# Side-chain changes in a minibinder against a bacterial TetR family transcriptional regulator

Target, a TetR family regulator: MARRADTTPRKRPSQRRAQDTVDAILDATAHILVRDGYDALSTNRVAERAGVSIGSLYQYFPNKESLVGELVDRHSAFLFQMVVDTFAAMSDHAPRTVAGALVSAMIASKRERPKLAKVLREQIPRTGRLARYEQELDRVIDIAKAYLDAHCALLRVEDTRLAAFVAVHMVDALTHAVTTQRRETDDEEMVRTITDVVTRYLLKD

Starting binder: MPELSPEQKEARRRFHGKMKAKRALKEFLKIVKALVKMIIVSLKNGADLKIVEDFINLIKSFEKEFIEELEEILKEVKG

Predicted starting complex, target first:
């Protein structure tokens, strides 16, 4: 066929456009969800805001539950990916420095879109993603335990599985409270304080 | 909403399968990188080699999850 004269395409516009379309749909979904809530969300409203036809939207997402489900899936994987990225980047740094980086990154991420994060946490059961969310949390604890084991000589604690469980929940709960109850101008102090609490639990003096 | 043709439904499944596979690969590679770096740290610190063995077993566990996800993607693409 004539359109195959160039057999080595340098760019794949249809694949790029499909990904851009999905991202536009999900961004529109997030916006409507935060502004108007779940009950006001509809595939027609999402398509209109995303600038796509309803038929194009249905190529990717059959209903609003699938739209919110994809956002929840991305949110549920967020903590694990951030923890893995930090350990991959900072594996040879001191544990106190790594803990500070994790606390700082957690607060910063929650500050970017705090209303969306809150709303998505509330929607996990409605989307049927509770098991996936719990699996992601267990994966975070597994990686944290591995990190603690790699530094066992520096630890005050002996049971690294228990310590990872406590530390992960402590950091998640405290950073959530910071981003929902305190001003952003407090964040530097809160990072230092939470890091100090966590490392006093985990590390020898 | 117009009913999608069988060809359109297959194209949708193939697109989603591709997206899921790319995400799964990216995440698996990041996990392996993090765990291998932890092995290196453990060896530098003179850790008990049982700990290194545990890290290798954790990598195997994530590899199993990755393979299972690829198999599930194939099932979904097939319809």
């Amino acid at each position: 066929m004539a359109r195959r004269a160039d057999t080595t395409p340098r760019k794949r516009p249809s694949q790029r456009r499909a990904q851009d379309t999905v991202d536009a749909i999900l961004d529109a979904t997030a916006h409507i969800l935060v502004r108007d809530g779940y009950d006001a969300l509809s595939t027609n409203r999402v398509a209109e805001r995303a600038g796509v036809s309803i038929g194009s939207l249905y190529q990717y997402f059959p209903n609003k539950e699938s739209l919110v489900g994809e956002l929840v899936d991305r949110h549920s994987a967020f903590l694990f990916q951030m923890v893995v990225d930090t350990f991959a980047a900072m594996s040879d740094h001191a544990p106190r420095t790594v803990a500070g980086a994790l606390v700082s990154a957690m607060i910063a991420s929650k500050r970017e879109r705090p209303k969306l994060a809150k709303v998505l946490r509330e929607q996990i059961p409605r989307t049927g993603r509770l098991a996936r969310y719990e699996q992601e949390l267990d994966r975070v604890i597994d990686i944290a335990k591995a990190y603690l084991d790699a530094h066992c000589a520096l630890l005050r604690v002996e049971d690294t599985r228990l310590a990872a469980f406590v530390a992960v929940h402590m950091v998640d709960a405290l950073t959530h409270a910071v981003t929902t109850q305190r001003r952003e101008t407090d964040d530097e102090e809160m990072v230092r304080t939470i890091t100090d609490v966590v490392t006093r639990y985990l590390l020898k003096d | 909403m117009p009913e999608l043709s069988p060809e359109q439904k297959e194209a949708r499944r193939r697109f989603h399968g591709k997206m899921k596979a790319k995400r799964a690969l990216k995440e698996f590679l990041k996990i392996v990188k993090a765990l291998v770096k932890m092995i290196i740290v453990s060896l530098k610190n003179g850790a008990d080699l049982k700990i290194v063995e545990d890290f290798i077993n954790l990598i195997k566990s994530f590899e199993k999850e990755f393979i299972e996800e690829l198999e599930e993607i194939l099932k979904e693409v097939k319809g």

All structures were predicted, and every binding outcome was computed from them rather than measured.

## 1. Binder positions 38 and 58

With methionine 38 changed to glutamine and leucine 58 to tyrosine, predicted binding was strongly disfavoured relative to the starting binder, which remained the reference. Met38 had rested against target Phe87, Ala146 and Tyr147, and Leu58 against target Asp142. The design could not be placed reliably. A polar amide may suit that hydrophobic patch poorly, but neither change was tested alone.

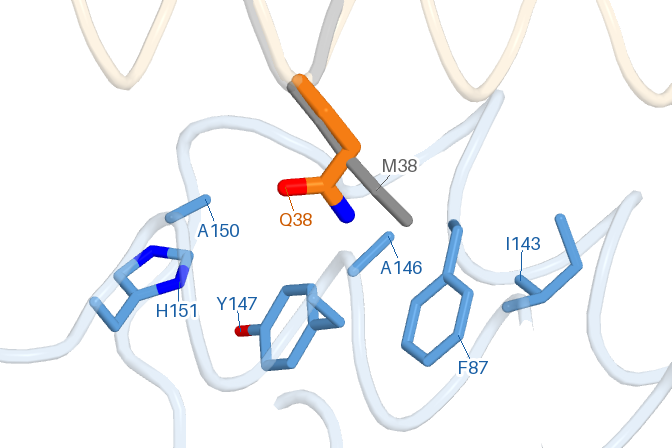
Methionine 38 (gray) to glutamine (orange), overlaid on the reference pose, with target Phe87, Ala146 and Tyr147 (blue). Only one of the repeated predictions is pictured each time, with dashes for its possible hydrogen bonds; the text follows the consensus of the predictions, so the two can differ.

## 2. Binder positions 61 and 62

Changing serine 61 to lysine and phenylalanine 62 to histidine was predicted to make binding much tighter. Ser61 had no stable partner, whereas Lys61 formed salt bridges with target Asp138 and Asp142. His62 gave up target Phe80 and Ile143, stayed against Arg139 and hydrogen-bonded to Asp142. The pair probably complemented this acidic patch, and the design became the reference.

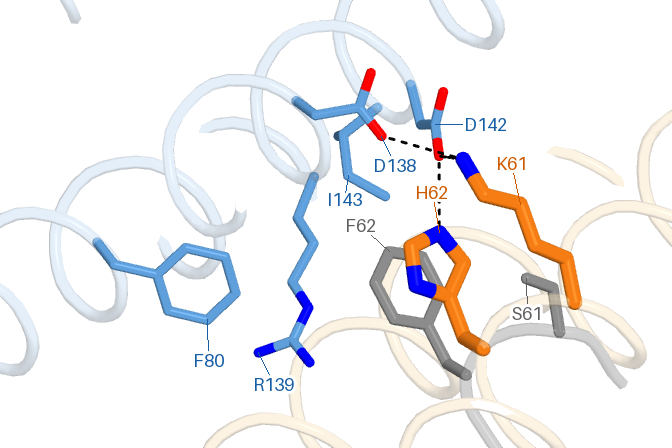
Serine 61 to lysine and phenylalanine 62 to histidine, with target Asp138, Arg139 and Asp142.

## 3. Binder position 15

Compared with the reference, the binder carrying phenylalanine 15 to isoleucine lost predicted affinity. Phe15 had touched target Val22 and Tyr60, while Ile15 reached only Tyr60, suggesting that the larger ring was needed to span both.

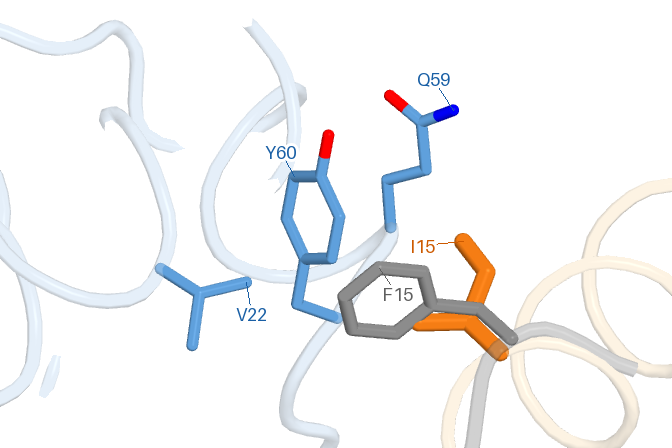
Phenylalanine 15 to isoleucine, with target Val22 and Tyr60.

## 4. Binder positions 16 and 58

Histidine 16 to asparagine with leucine 58 to arginine pushed modelled binding sharply downward. His16 had hydrogen-bonded to the target's Tyr60 backbone and touched Phe61, while Leu58 lay against target Asp142. No dependable complex emerged, so the loss could not be traced to either site.

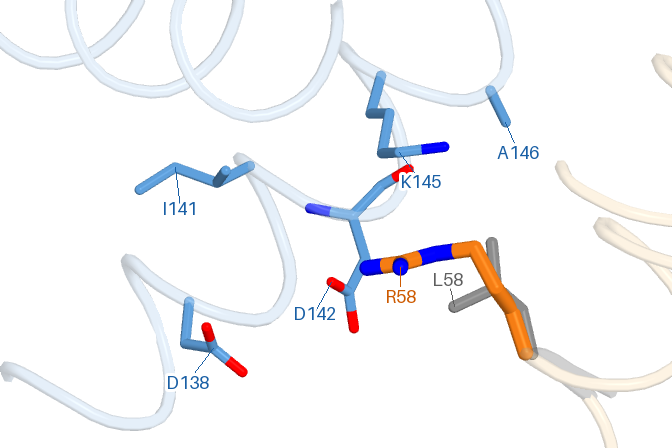
Leucine 58 to arginine, overlaid on the reference pose, with target Asp138 and Asp142.

## 5. Binder position 27

The glutamate 27 to histidine design performed worse than the reference in prediction. Glu27 had formed salt bridges with target Arg132 and Arg139, despite lying near the like-charged Glu136. His27 lost both bridges, kept target Phe80, added Ala77 and Gln81, and hydrogen-bonded to Glu136. With contacts both gained and lost, the cause remained uncertain.

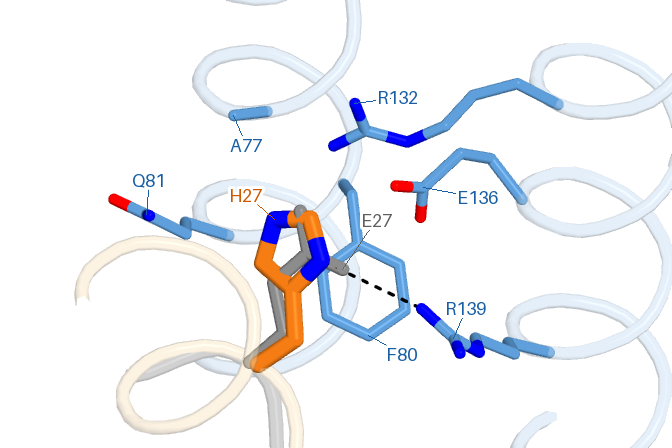
Glutamate 27 to histidine, with target Phe80, Arg132, Glu136 and Arg139.

## 6. Binder positions 27 and 58

The computed effect of glutamate 27 to arginine with leucine 58 to alanine was highly detrimental. The binding geometry was unresolved. Arg27 may have been repelled by target Arg132 and Arg139, and alanine offered less surface to target Asp142. Leu58 had now been replaced in three poor designs, though never alone.

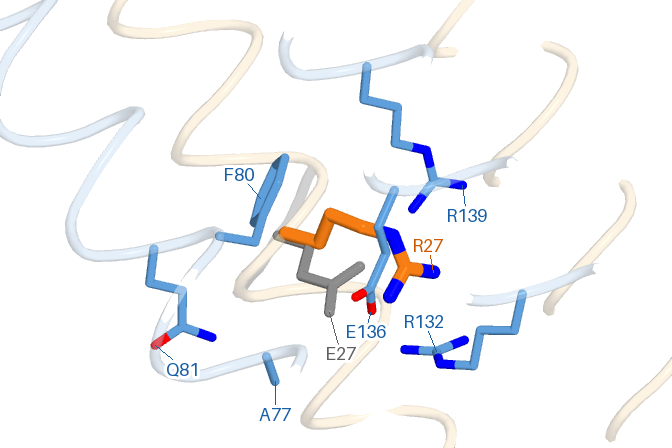
Glutamate 27 to arginine, overlaid on the reference pose, with target Arg132 and Arg139.

## 7. Binder positions 12 and 37

With arginine 12 changed to isoleucine and lysine 37 to leucine, the predicted interaction was strongly disfavoured. Arg12 had hydrogen-bonded to the target's Tyr58 backbone and lain along Gln59, Tyr60 and Pro62, while Lys37 touched target Ala88. An isoleucine side chain cannot form such a bond, but without a trustworthy complex this explanation stayed tentative.

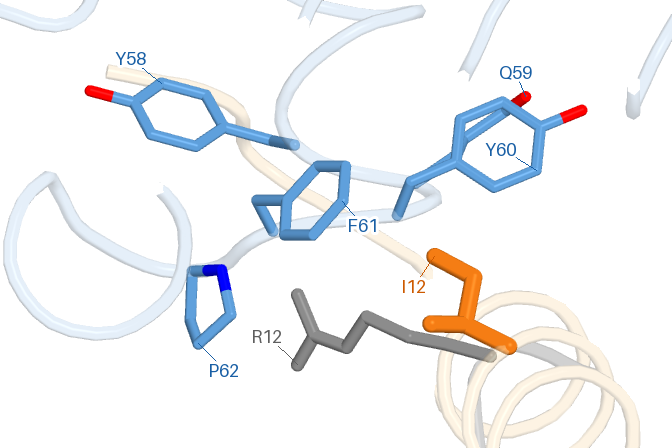
Arginine 12 to isoleucine, overlaid on the reference pose, with target Tyr58 through Pro62.

## 8. Binder position 55

Changing phenylalanine 55 to glutamine made predicted binding much tighter. The ring had covered target Ala146, Asp149 and Ala150. Gln55 instead hydrogen-bonded to the Ala146 backbone, and binder Val41 and Ser42 gained contact with Ala150. A slimmer, polar side chain apparently fitted this surface better. This design became the reference.

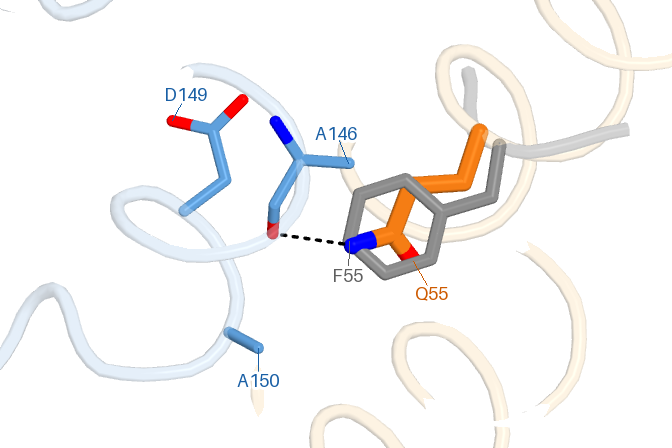
Phenylalanine 55 to glutamine, with target Ala146, Asp149 and Ala150.

## 9. Binder position 38

Relative to the new reference, methionine 38 to lysine caused a large loss of predicted affinity. Met38 had nestled among target Phe87, Ser91, Ala146 and Tyr147. The lysine design found no convincing placement, plausibly because burying a charge in this largely nonpolar site was costly.

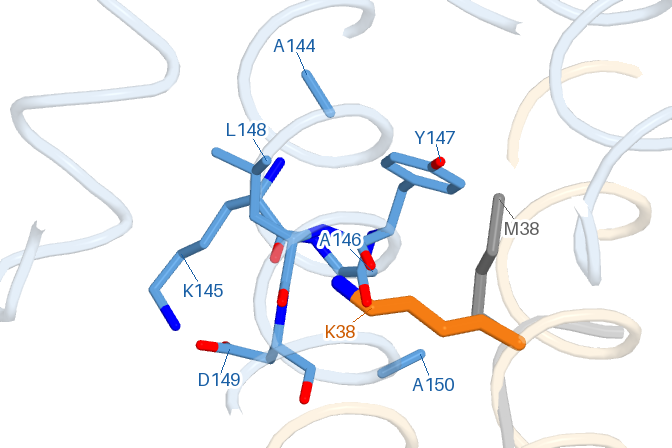
Methionine 38 to lysine, overlaid on the reference pose, with target Ala146 and Tyr147.

## 10. Binder positions 4 and 27

Leucine 4 to methionine with glutamate 27 to tyrosine hardly moved modelled binding, and the reference was kept. Binder residue 4 shifted from target Gln59 to Tyr58. Tyr27 lost the salt bridge to target Arg139 but lay against it, Ala77 and Phe80, and hydrogen-bonded to Glu136. These exchanges may have balanced out.

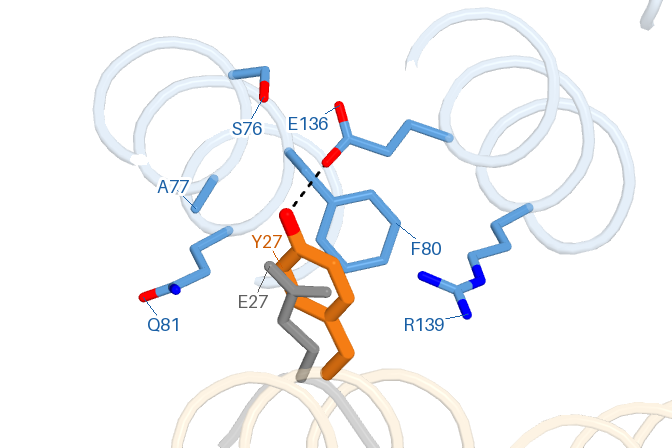
Glutamate 27 to tyrosine, with target Ala77, Phe80, Glu136 and Arg139.

## 11. Binder positions 27 and 30

The design combining glutamate 27 to valine and lysine 30 to histidine was predicted to perform on a par with the reference, and was not retained. Val27 kept only target Phe80, perhaps offsetting lost attraction to Arg139 with relief from Glu136 repulsion. At target Asp85, His30 replaced a salt bridge with a hydrogen bond.

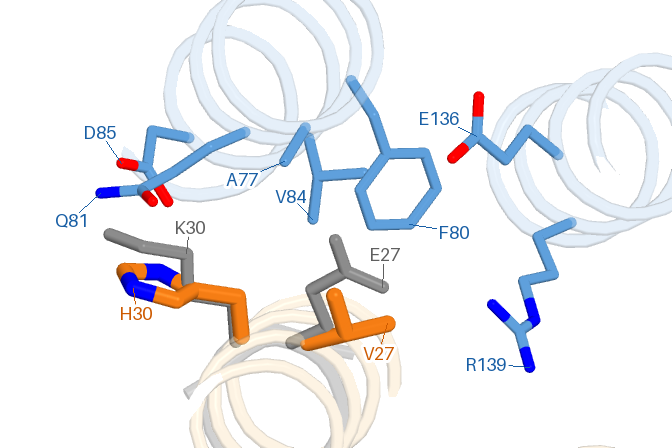
Glutamate 27 to valine and lysine 30 to histidine, with target Phe80, Gln81 and Asp85.

## 12. Binder positions 4 and 55

The effect of leucine 4 to isoleucine with glutamine 55 to valine on computed binding was severely detrimental. Binder residue 4 again moved from target Gln59 to Tyr58, a shift tolerated in design 10. Val55 only grazed target Ala146 and could not hydrogen-bond to its backbone, the likelier cause, although it was not isolated.

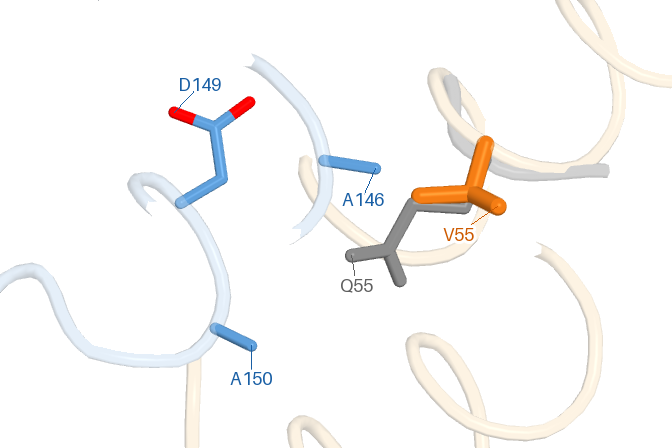
Glutamine 55 to valine, with target Ala146, Asp149 and Ala150.

## 13. Binder positions 15 and 45

With phenylalanine 15 changed to valine and asparagine 45 to alanine, predicted binding was heavily disfavoured. Val15 lost target Val22, as Ile15 had, and Ala45 lacked the hydrogen bond from Asn45 to the target's Ala150 backbone. Both losses may have contributed.

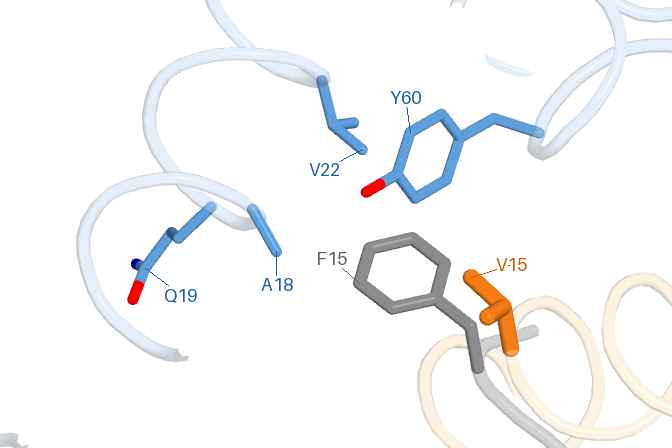
Phenylalanine 15 to valine, with target Val22 and Tyr60.

## 14. Binder positions 37 and 65

Changing lysine 37 to methionine and glutamate 65 to serine was predicted to make binding far weaker. Lys37 had touched target Ala88, and Glu65 had paired with target Arg139 while lying near Asp138. Removing that salt bridge may have mattered, but the modelled complex was too uncertain to tell.

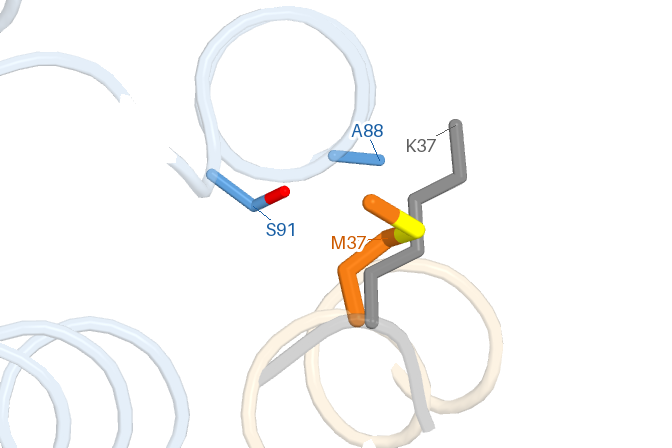
Lysine 37 to methionine, overlaid on the reference pose, with target Ala88 and Ser91.

## 15. Binder positions 45 and 47

Compared with the reference, the binder carrying asparagine 45 to lysine and alanine 47 to asparagine gained predicted affinity. Lys45 gave up the hydrogen bond to target Ala150 and leaned on His151. In the binder's loop, where Ala47 had no lasting contact, Asn47 hydrogen-bonded to the backbones of target Asp149 and Ala150. The pair appeared to relocate and extend a polar anchor, and this design became the reference.

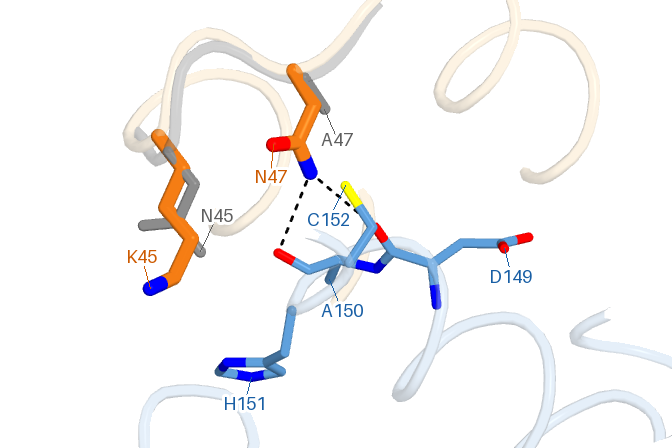
Asparagine 45 to lysine and alanine 47 to asparagine, with target Asp149, Ala150 and His151.

## 16. Binder positions 30 and 37

Lysine 30 to alanine with lysine 37 to asparagine left computed binding about level, and the reference stood. Ala30 touched target Val84 but lost Gln81 and the Asp85 salt bridge. Where Lys37 had simply touched target Ala88, Asn37 hydrogen-bonded to its backbone, possibly compensating.

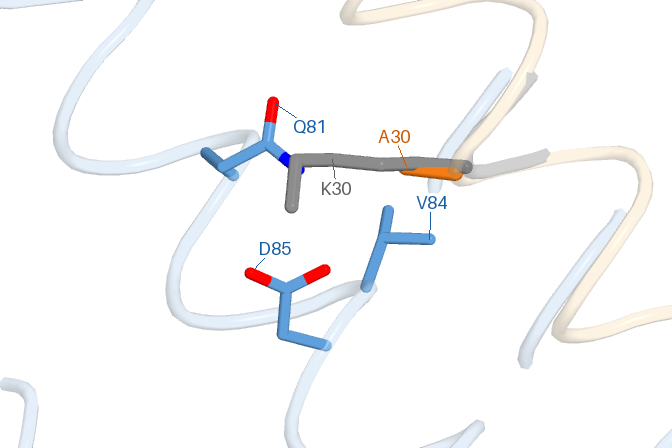
Lysine 30 to alanine, with target Gln81, Val84 and Asp85.

## Preferences of the target

Design 15 was the best overall, with predicted binding far above that of the starting binder. It carried Lys45, Asn47, Gln55, Lys61 and His62.

Final binder: MPELSPEQKEARRRFHGKMKAKRALKEFLKIVKALVKMIIVSLKKGNDLKIVEDQINLIKKHEKEFIEELEEILKEVKG

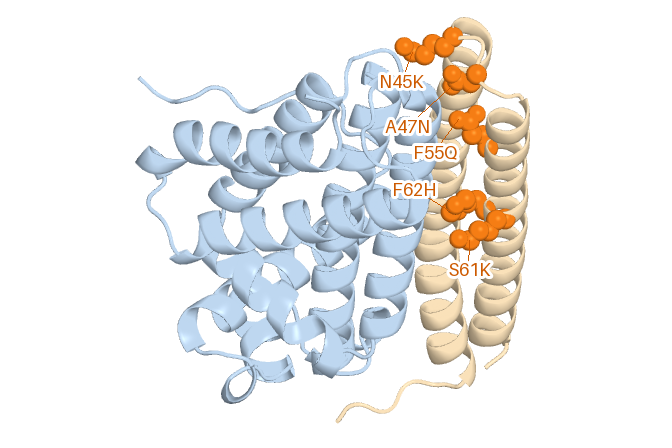
The final complex, with the target pale blue, the binder pale orange and the changed side chains as orange spheres.

The predictions favoured two hydrophobic anchors on the binder: Phe15 across target Val22 and Tyr60, and Met38 against target Phe87, Ala146 and Tyr147. Along target Asp138 to His151, they also favoured polar partners. Binder Gln55, and Asn47 together with Lys45, supplied hydrogen bonds to the target backbone, while the Lys61 and His62 pair engaged the target's aspartates. Binder positions 27 and 30 tolerated some variety.

The predictions argued against smaller branched residues at binder position 15, histidine at 27, lysine and probably glutamine at 38, and phenylalanine and probably valine at 55. On the weaker evidence of paired changes, they favoured keeping binder Arg12, His16, Leu58 and Glu65, retaining a polar residue at 37, and avoiding arginine at 27.